# Side-chain chemistry of a minibinder against a YheU family protein

The site on this YheU family protein from Bacillales poses a problem of mixed chemistry. Leucine and tyrosine side chains lie among carboxylates and histidines, along a helix and the nearby ends of the chain. A binder has to cover nonpolar surface while leaving polar groups either hydrogen-bonded or open to water.

Target sequence: MITHFQQKEIDRSIPNGKWLISFFHQQKRCTGHYHKNGEITWIQPPESQLEEIQAIVHDLMLYHVYEDHNPH

Starting minibinder, 91 residues: SPEGAFEETRRNLREAARIARREGVDAGADFLREVARQDPYAPDDFLVFFRAYLENPGSLSPEQRIQAVVIDHFFRLNHRRFHRRFMRRFQ

Folding the sequences together gives this model.
């Protein structure tokens, strides 16, 4: 289970858009780079449940990307 | 705090289910929309819960089943393109 998911786009000008992601897992902060192709490069990786957390992060990014690209 | 945000979301989902039981699913989803208006990050937490419910539907309590229906309705009404793509994996 993760909480306080945050994302910030850090390079809008290239075809391989890139986001800085942050969240808490088991009360420890995890951080990484989310790439447009769906790959994650961890800076501070989660200590367990990596596959499950990656799936959750993908769904959260899908939510944010769709909302950012679908104005009213 | 992370634990505080989790418990706040749990509390809000329980309230949404209570409203849905009394007034219907639309009213429950409207409550969640108001929560999201006050806290733009609340839908992230709704999604974490919703995802967990969908991964193990046989283990859900009656209240959790109502919560899942209300969250489903919230995303379907307010985030239709995301909802359609997200639900594809659970069909």
């Amino acid at each position: 289970m993760i909480t306080h998911f945050q994302q910030k786009e850090i390079d809008r000008s290239i075809p391989n858009g890139k986001w800085l992601i942050s969240f808490f897992h088991q009360q420890k902060r995890c951080t990484g780079h989310y790439h447009k192709n769906g790959e994650i490069t961890w800076i501070q990786p989660p200590e367990s449940q990596l596959e499950e957390i990656q799936a959750i992060v993908h769904d959260l990014m899908l939510y944010h990307v769709y909302e950012d690209h679908n104005p009213h | 705090s992370p634990e505080g945000a989790f418990e706040e979301t749990r509390r809000n989902l329980r309230e949404a289910a209570r409203i849905a039981r009394r007034e219907g699913v639309d009213a429950g989803a409207d409550f969640l929309r108001e929560v999201a208006r006050q806290d733009p990050y609340a839908p992230d937490d709704f999604l974490v819960f919703f995802r967990a419910y969908l991964e193990n539907p046989g283990s859900l309590s009656p209240e959790q089943r109502i919560q899942a229906v209300v969250i489903d309705h919230f995303f379907r009404l307010n985030h239709r393109r995301f909802h359609r793509r997200f639900m594809r994996r659970f069909q």

All structures and outcomes described here are computed, so they are plausible predictions that no measurement has verified. Every mutation is in the binder, and each mutant is made from, and compared with, the running best, initially the starting design.

## Leu47Lys/Phe86His

The binder bearing Leu47Lys/Phe86His is predicted to fall far short of the running best. In the starting binder, Leu47 of helix 3 rests against target Asp59 and Leu60, and Phe86 of helix 5 also meets Asp59. The mutant cannot be placed reliably on the target. Although lysine could in principle pair with the aspartate, both mutations make nonpolar contact residues polar, which may be the cost. Their separate effects are unresolved.

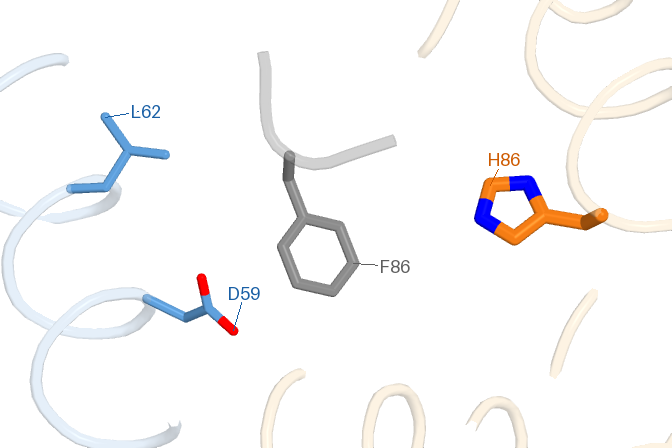
Phe86His near target Asp59 and Leu62, with the mutant laid onto the earlier pose, the old side chain gray, the new one orange and target residues blue. Each close-up shows one of several predicted models, with close polar atoms joined by dashes; the text counts only contacts that most of the models share.

## Ser1Asn

For the Ser1Asn mutant, predicted binding is about the same. Ser1, at the binder's N-terminus, has no persistent partner on the target, and asparagine only grazes target His4. Exchanging small polar residues at this edge appears to matter little, and the mutation is not kept.

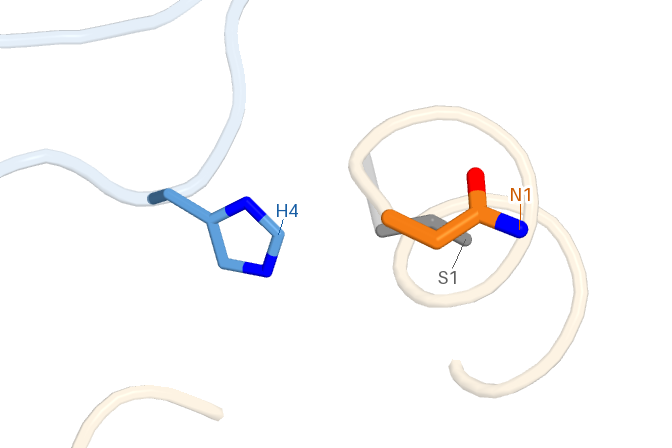
Ser1Asn beside target His4.

## Pro2Thr/Arg81Phe

Given Pro2Thr/Arg81Phe, the binder is expected to bind much more weakly. Its Pro2, in helix 1, lies against target Phe24, while its Arg81, in helix 5, contacts target Tyr66 and hydrogen-bonds to target Asn70. No dependable model of the mutant complex emerges. Threonine lacks proline's ring and a phenyl group cannot replace arginine's hydrogen bond, so either mutation could be responsible.

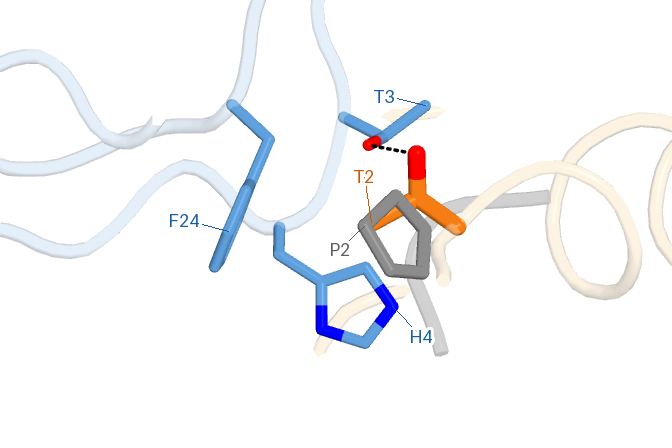
Pro2Thr with target Thr3, His4 and Phe24.

## Asp45Gln

With Asp45Gln, predicted binding improves. Asp45, in binder helix 3, only brushes target Thr3 and His4, whereas glutamine hydrogen-bonds to the backbone of target Ile2 and lies against Thr3. Its extra methylene and its amide, which can both donate and accept hydrogen bonds, probably suit this stretch of main chain.

Elsewhere, binder Ala5 replaces binder Phe6 against target Thr3, and binder Tyr41 meets target His4. Binder His79 loses its hydrogen bond to target Glu67, and binder Arg81 leaves target Tyr66. This mutant becomes the running best.

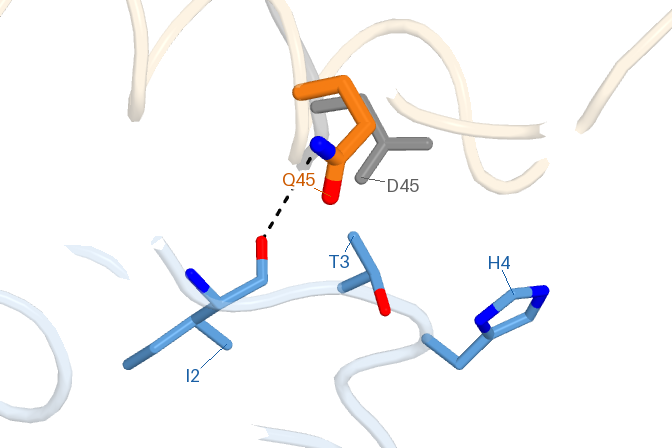
Asp45Gln with target Ile2, Thr3 and His4.

## Phe82Met

The binder carrying Phe82Met underperforms the running best by a wide predicted margin. Phe82, in binder helix 5, sits against target Leu62, Tyr63 and Glu67, with a backbone hydrogen bond to the last. Methionine retains only Tyr63. Binder Phe75 also loses contact with that tyrosine, although binder Tyr41 gains one with target Gln6. A flexible thioether seems a poor substitute for a broad ring spanning several residues.

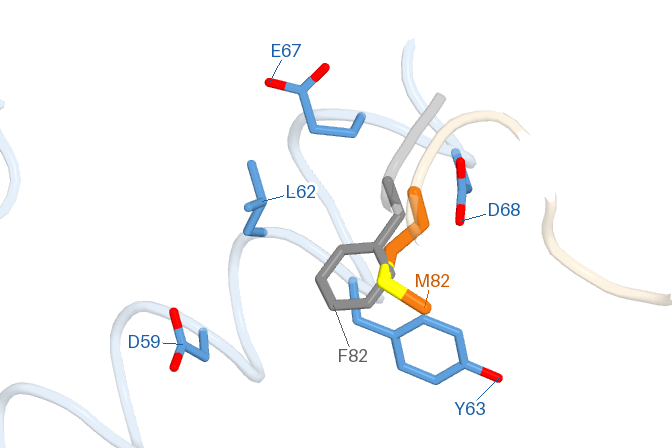
Phe82Met among target Asp59, Leu62, Tyr63, Glu67 and Asp68.

## Ser1Tyr/Arg51Met

For Ser1Tyr/Arg51Met, the prediction is much weaker binding. Binder Ser1 makes only glancing contact with target His4, but Arg51, in binder helix 3, runs along target Ala55, Ile56 and Asp59 and forms a salt bridge with the aspartate. The mutant's placement is uncertain. Methionine removes the charge and tyrosine adds bulk at the terminus, and this pairing cannot show which matters more.

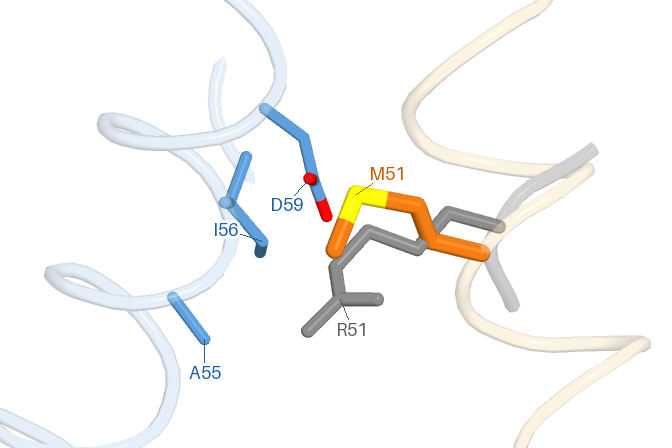
Arg51Met with target Ala55, Ile56 and Asp59.

## Glu3Asn/Leu47Asp

If the binder receives Glu3Asn/Leu47Asp, it is expected to bind far worse. Beforehand, Glu3 in binder helix 1 hydrogen-bonds to target Gln27, and binder Leu47 covers target Asp59 and Leu60. Afterward, there is no trustworthy bound arrangement. Aspartate would remove nonpolar surface and set one carboxylate near another, a plausible penalty, though shortening the side chain at position 3 may contribute.

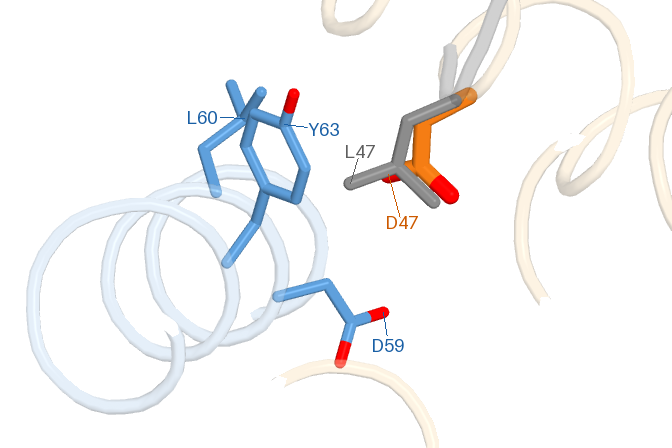
Leu47Asp, laid onto the earlier design's pose, with target Asp59, Leu60 and Tyr63.

## Arg85Glu

With Arg85Glu, predicted binding holds. In the running best, Arg85 of helix 5 leans on target Leu62; glutamate keeps that contact and also reaches target Tyr66. Tolerance of a charge reversal suggests that the methylene groups common to both residues matter more here than the sign of the charge. Arginine is retained.

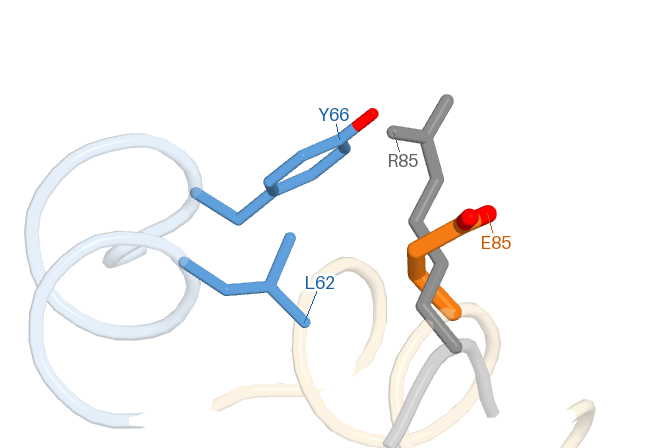
Arg85Glu beside target Leu62 and Tyr66.

## Asp44Leu

The binder bearing Asp44Leu is computed to perform far below the running best. Asp44, in binder helix 3, contacts target Leu60 and His64 and hydrogen-bonds to the histidine. Leucine instead meets target Leu60 and Tyr63, the binder shifts on the target, and binder Tyr41 loses a hydrogen bond to target Gln6. The aspartate–histidine pair probably helps fix the binder's orientation in a way that nonpolar contact does not.

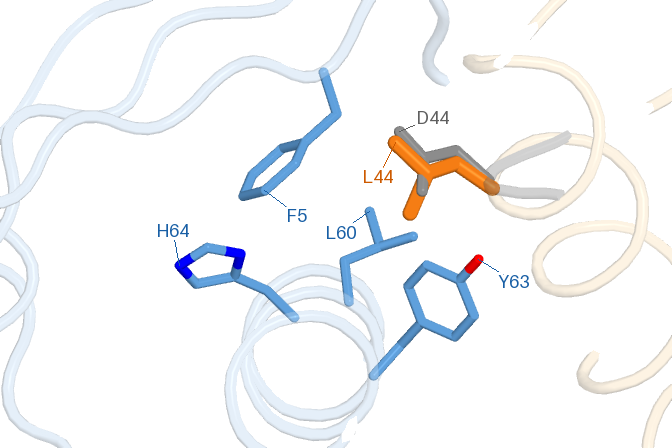
Asp44Leu with target Phe5, Leu60, Tyr63 and His64.

## Arg51Val/Arg80Pro

For the Arg51Val/Arg80Pro mutant, modelled binding is better. Binder position 51 gives up its salt bridge to target Asp59 and its packing along the target helix, with valine only skimming Ile56 and Asp59. Arg80, at the start of binder helix 5, lightly touches target Glu67, whereas proline has no lasting contact. Binder Phe49 gains contact with target Met1, and binder Tyr41 loses target His4.

These contacts do not readily explain the gain. Proline may steady the start of the helix, but neither mutation is tested alone. Both are carried forward in the new running best.

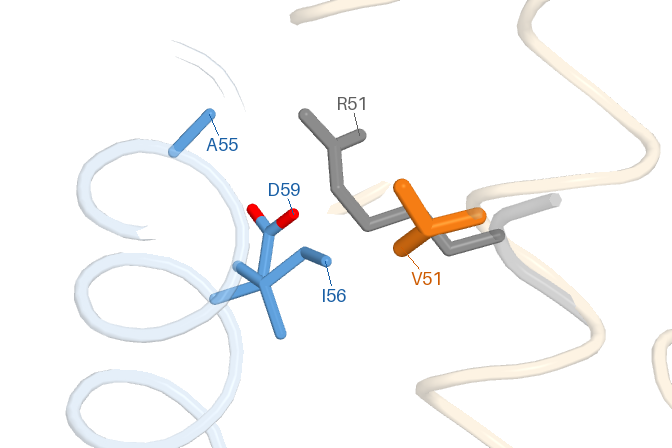
Arg51Val with target Ala55, Ile56 and Asp59.

## Ala5Tyr

Given Ala5Tyr, the binder is expected to bind much as before. Ala5, in binder helix 1, touches target Thr3, while the larger tyrosine lies against target His4 instead. One peripheral contact apparently substitutes for another, and the running best is unchanged.

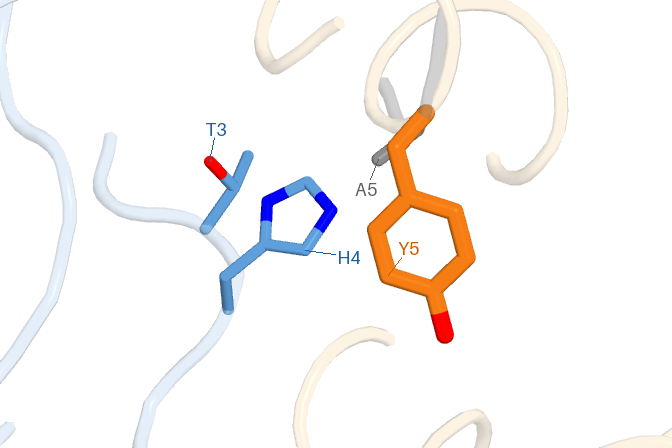
Ala5Tyr beside target Thr3 and His4.

## Leu47Asn/Asn78Ser

With Leu47Asn/Asn78Ser, predicted binding worsens sharply. Binder Leu47 contacts target Asp59 and Leu60, whereas Asn78, in binder helix 4, has no consistent target partner. The mutant cannot be positioned with confidence. Loss of the leucine is the likelier cause, since every mutant with a polar residue there fares similarly, although each carries a second mutation.

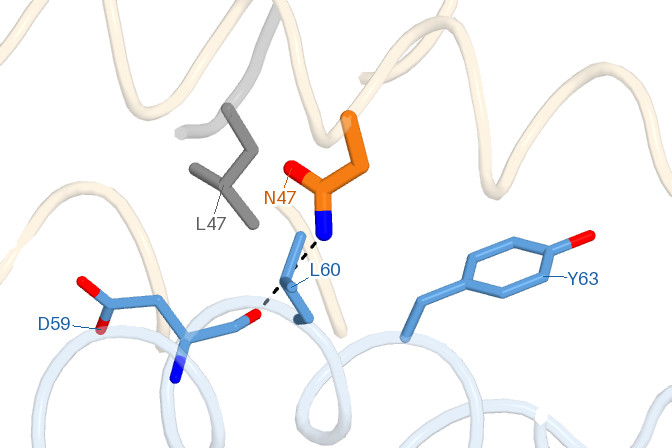
Leu47Asn with target Asp59, Leu60 and Tyr63.

## Tyr41Gln

The binder carrying Tyr41Gln is predicted to perform like the running best. Tyr41, in binder helix 3, is in marginal contact with target Phe5 and Gln6, and glutamine just reaches Phe5. The ring seems to contribute little at this rim, and the mutation is not adopted.

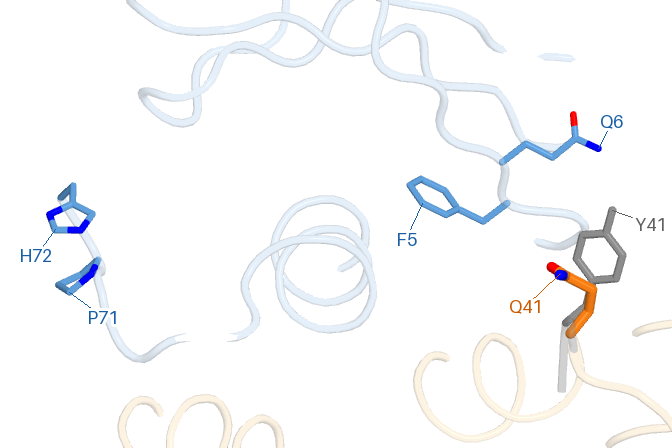
Tyr41Gln with target Phe5, Gln6, Pro71 and His72.

## Arg85Phe

For Arg85Phe, the computed result is far weaker binding. In the current running best, Arg85 lies against target Leu62 and Tyr66 and hydrogen-bonds to the tyrosine. Phenylalanine keeps only the packing against Tyr66. Because glutamate is tolerated, albeit in an earlier background, the loss of a flexible, polar-tipped chain is a likelier explanation than the loss of positive charge.

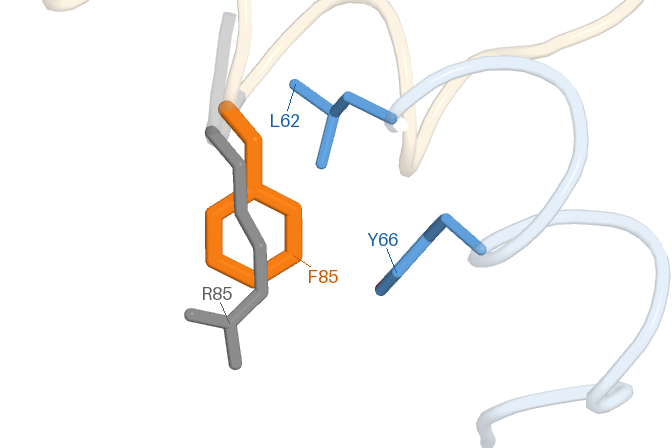
Arg85Phe beside target Leu62 and Tyr66.

## Gln45Met

If the binder is given Gln45Met, its predicted binding is essentially unchanged. Methionine stays against target Thr3 but loses glutamine's hydrogen bond to the backbone of target Ile2, while binder Phe6 regains contact with Thr3. Glutamine's advantage over aspartate may therefore lie in reach, packing or removal of charge more than in that bond. Gln45 remains in the running best.

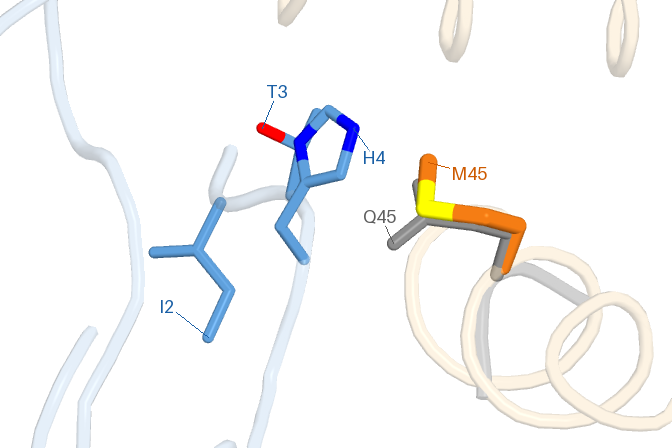
Gln45Met with target Ile2, Thr3 and His4.

## Arg85Tyr

With Arg85Tyr, modelled binding worsens. The new tyrosine preserves contact with target Leu62 but loses arginine's packing and hydrogen bond with target Tyr66. Those contacts vary even among designs that keep arginine, so they are an incomplete explanation. A rigid ring may simply fit poorly here, with tyrosine's hydroxyl perhaps softening the penalty seen for phenylalanine.

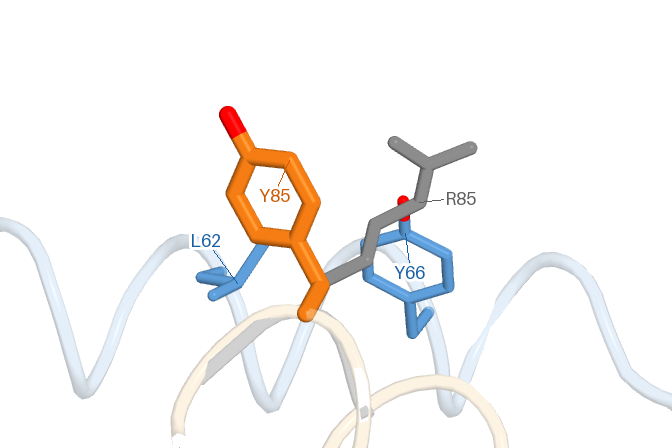
Arg85Tyr beside target Leu62 and Tyr66.

## His79Leu

The binder bearing His79Leu is predicted to trail the running best by a large margin. His79, in the loop between binder helices 4 and 5, contacts and hydrogen-bonds to target Tyr63 and Glu67. Leucine forms neither bond and lies against target Tyr63, Asp68 and His69. Binder Arg81 and Phe82 gain backbone hydrogen bonds to target Asp68, which Arg81 also rests against. These additions apparently fail to compensate for the imidazole's polar interactions.

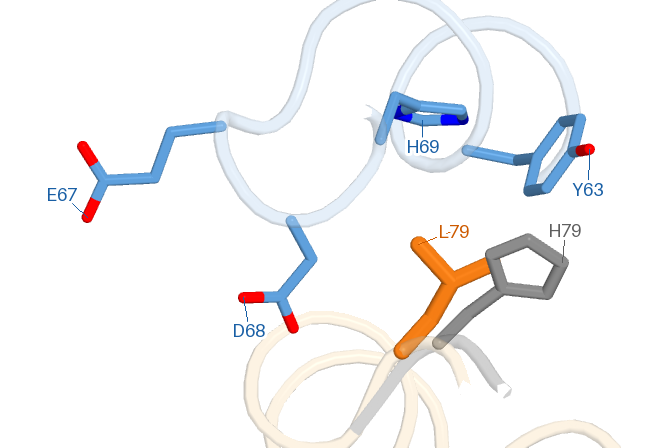
His79Leu among target Tyr63, Glu67, Asp68 and His69.

## Phe6Glu

For the Phe6Glu mutant, the prediction is stronger binding. Phe6, in binder helix 1, rests on target Met1, whereas glutamate only grazes target Met1 and Thr3. The contacts do not account for the improvement. A carboxylate might suit a partly exposed position near the target's N-terminal amino group, but this is conjecture. The mutation is carried forward.

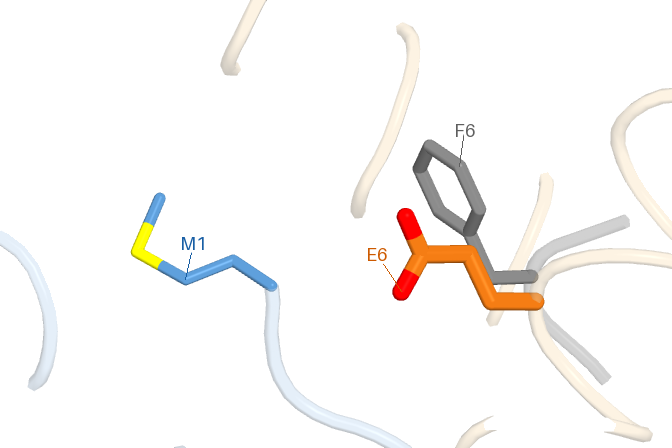
Phe6Glu beside target Met1.

## Phe6Glu/Asp45Gln/Arg51Val/Arg80Pro

The best design overall combines these four mutations. It is predicted to bind far better than the starting design, and its interface is modelled with confidence.

Final sequence: SPEGAEEETRRNLREAARIARREGVDAGADFLREVARQDPYAPDQFLVFFVAYLENPGSLSPEQRIQAVVIDHFFRLNHPRFHRRFMRRFQ

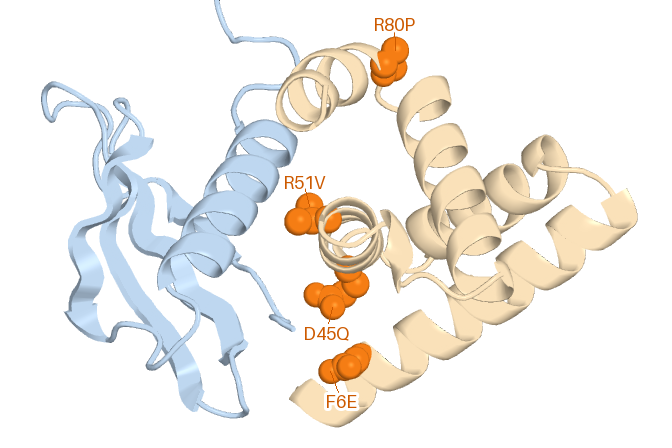
The whole final complex, with the target pale blue, the binder pale orange and the side chains that differ from the start as orange spheres.

## What the predictions favor

The predictions favor a binder that covers the target helix from Asp59 to His64 with nonpolar side chains. Binder Leu47 lies on target Asp59 and Leu60, and binder Phe82 spans target Leu62 and Tyr63, where its ring is strongly preferred to methionine. Binder Pro43 and Phe75 also meet Tyr63, while binder Phe86 and the salt-bridging Arg89 engage Asp59, although no single mutant tests these four.

Beside that patch, specific polar partners are favored: binder Asp44 for target His64, and binder His79 for target Tyr63. Binder position 45 does best with a longer neutral side chain, glutamine or methionine, against target Thr3. Binder position 85 suits a flexible polar chain of either charge. Glu6 and the Val51/Pro80 pair are favored in the binder despite making little contact, and positions 5 and 41 tolerate the substitutions tried.

The changes to avoid in the binder are leucine at 44 or 79, an aromatic ring at 85, loss of the ring at 82 and, on the evidence of double mutants only, a polar or charged residue at 47.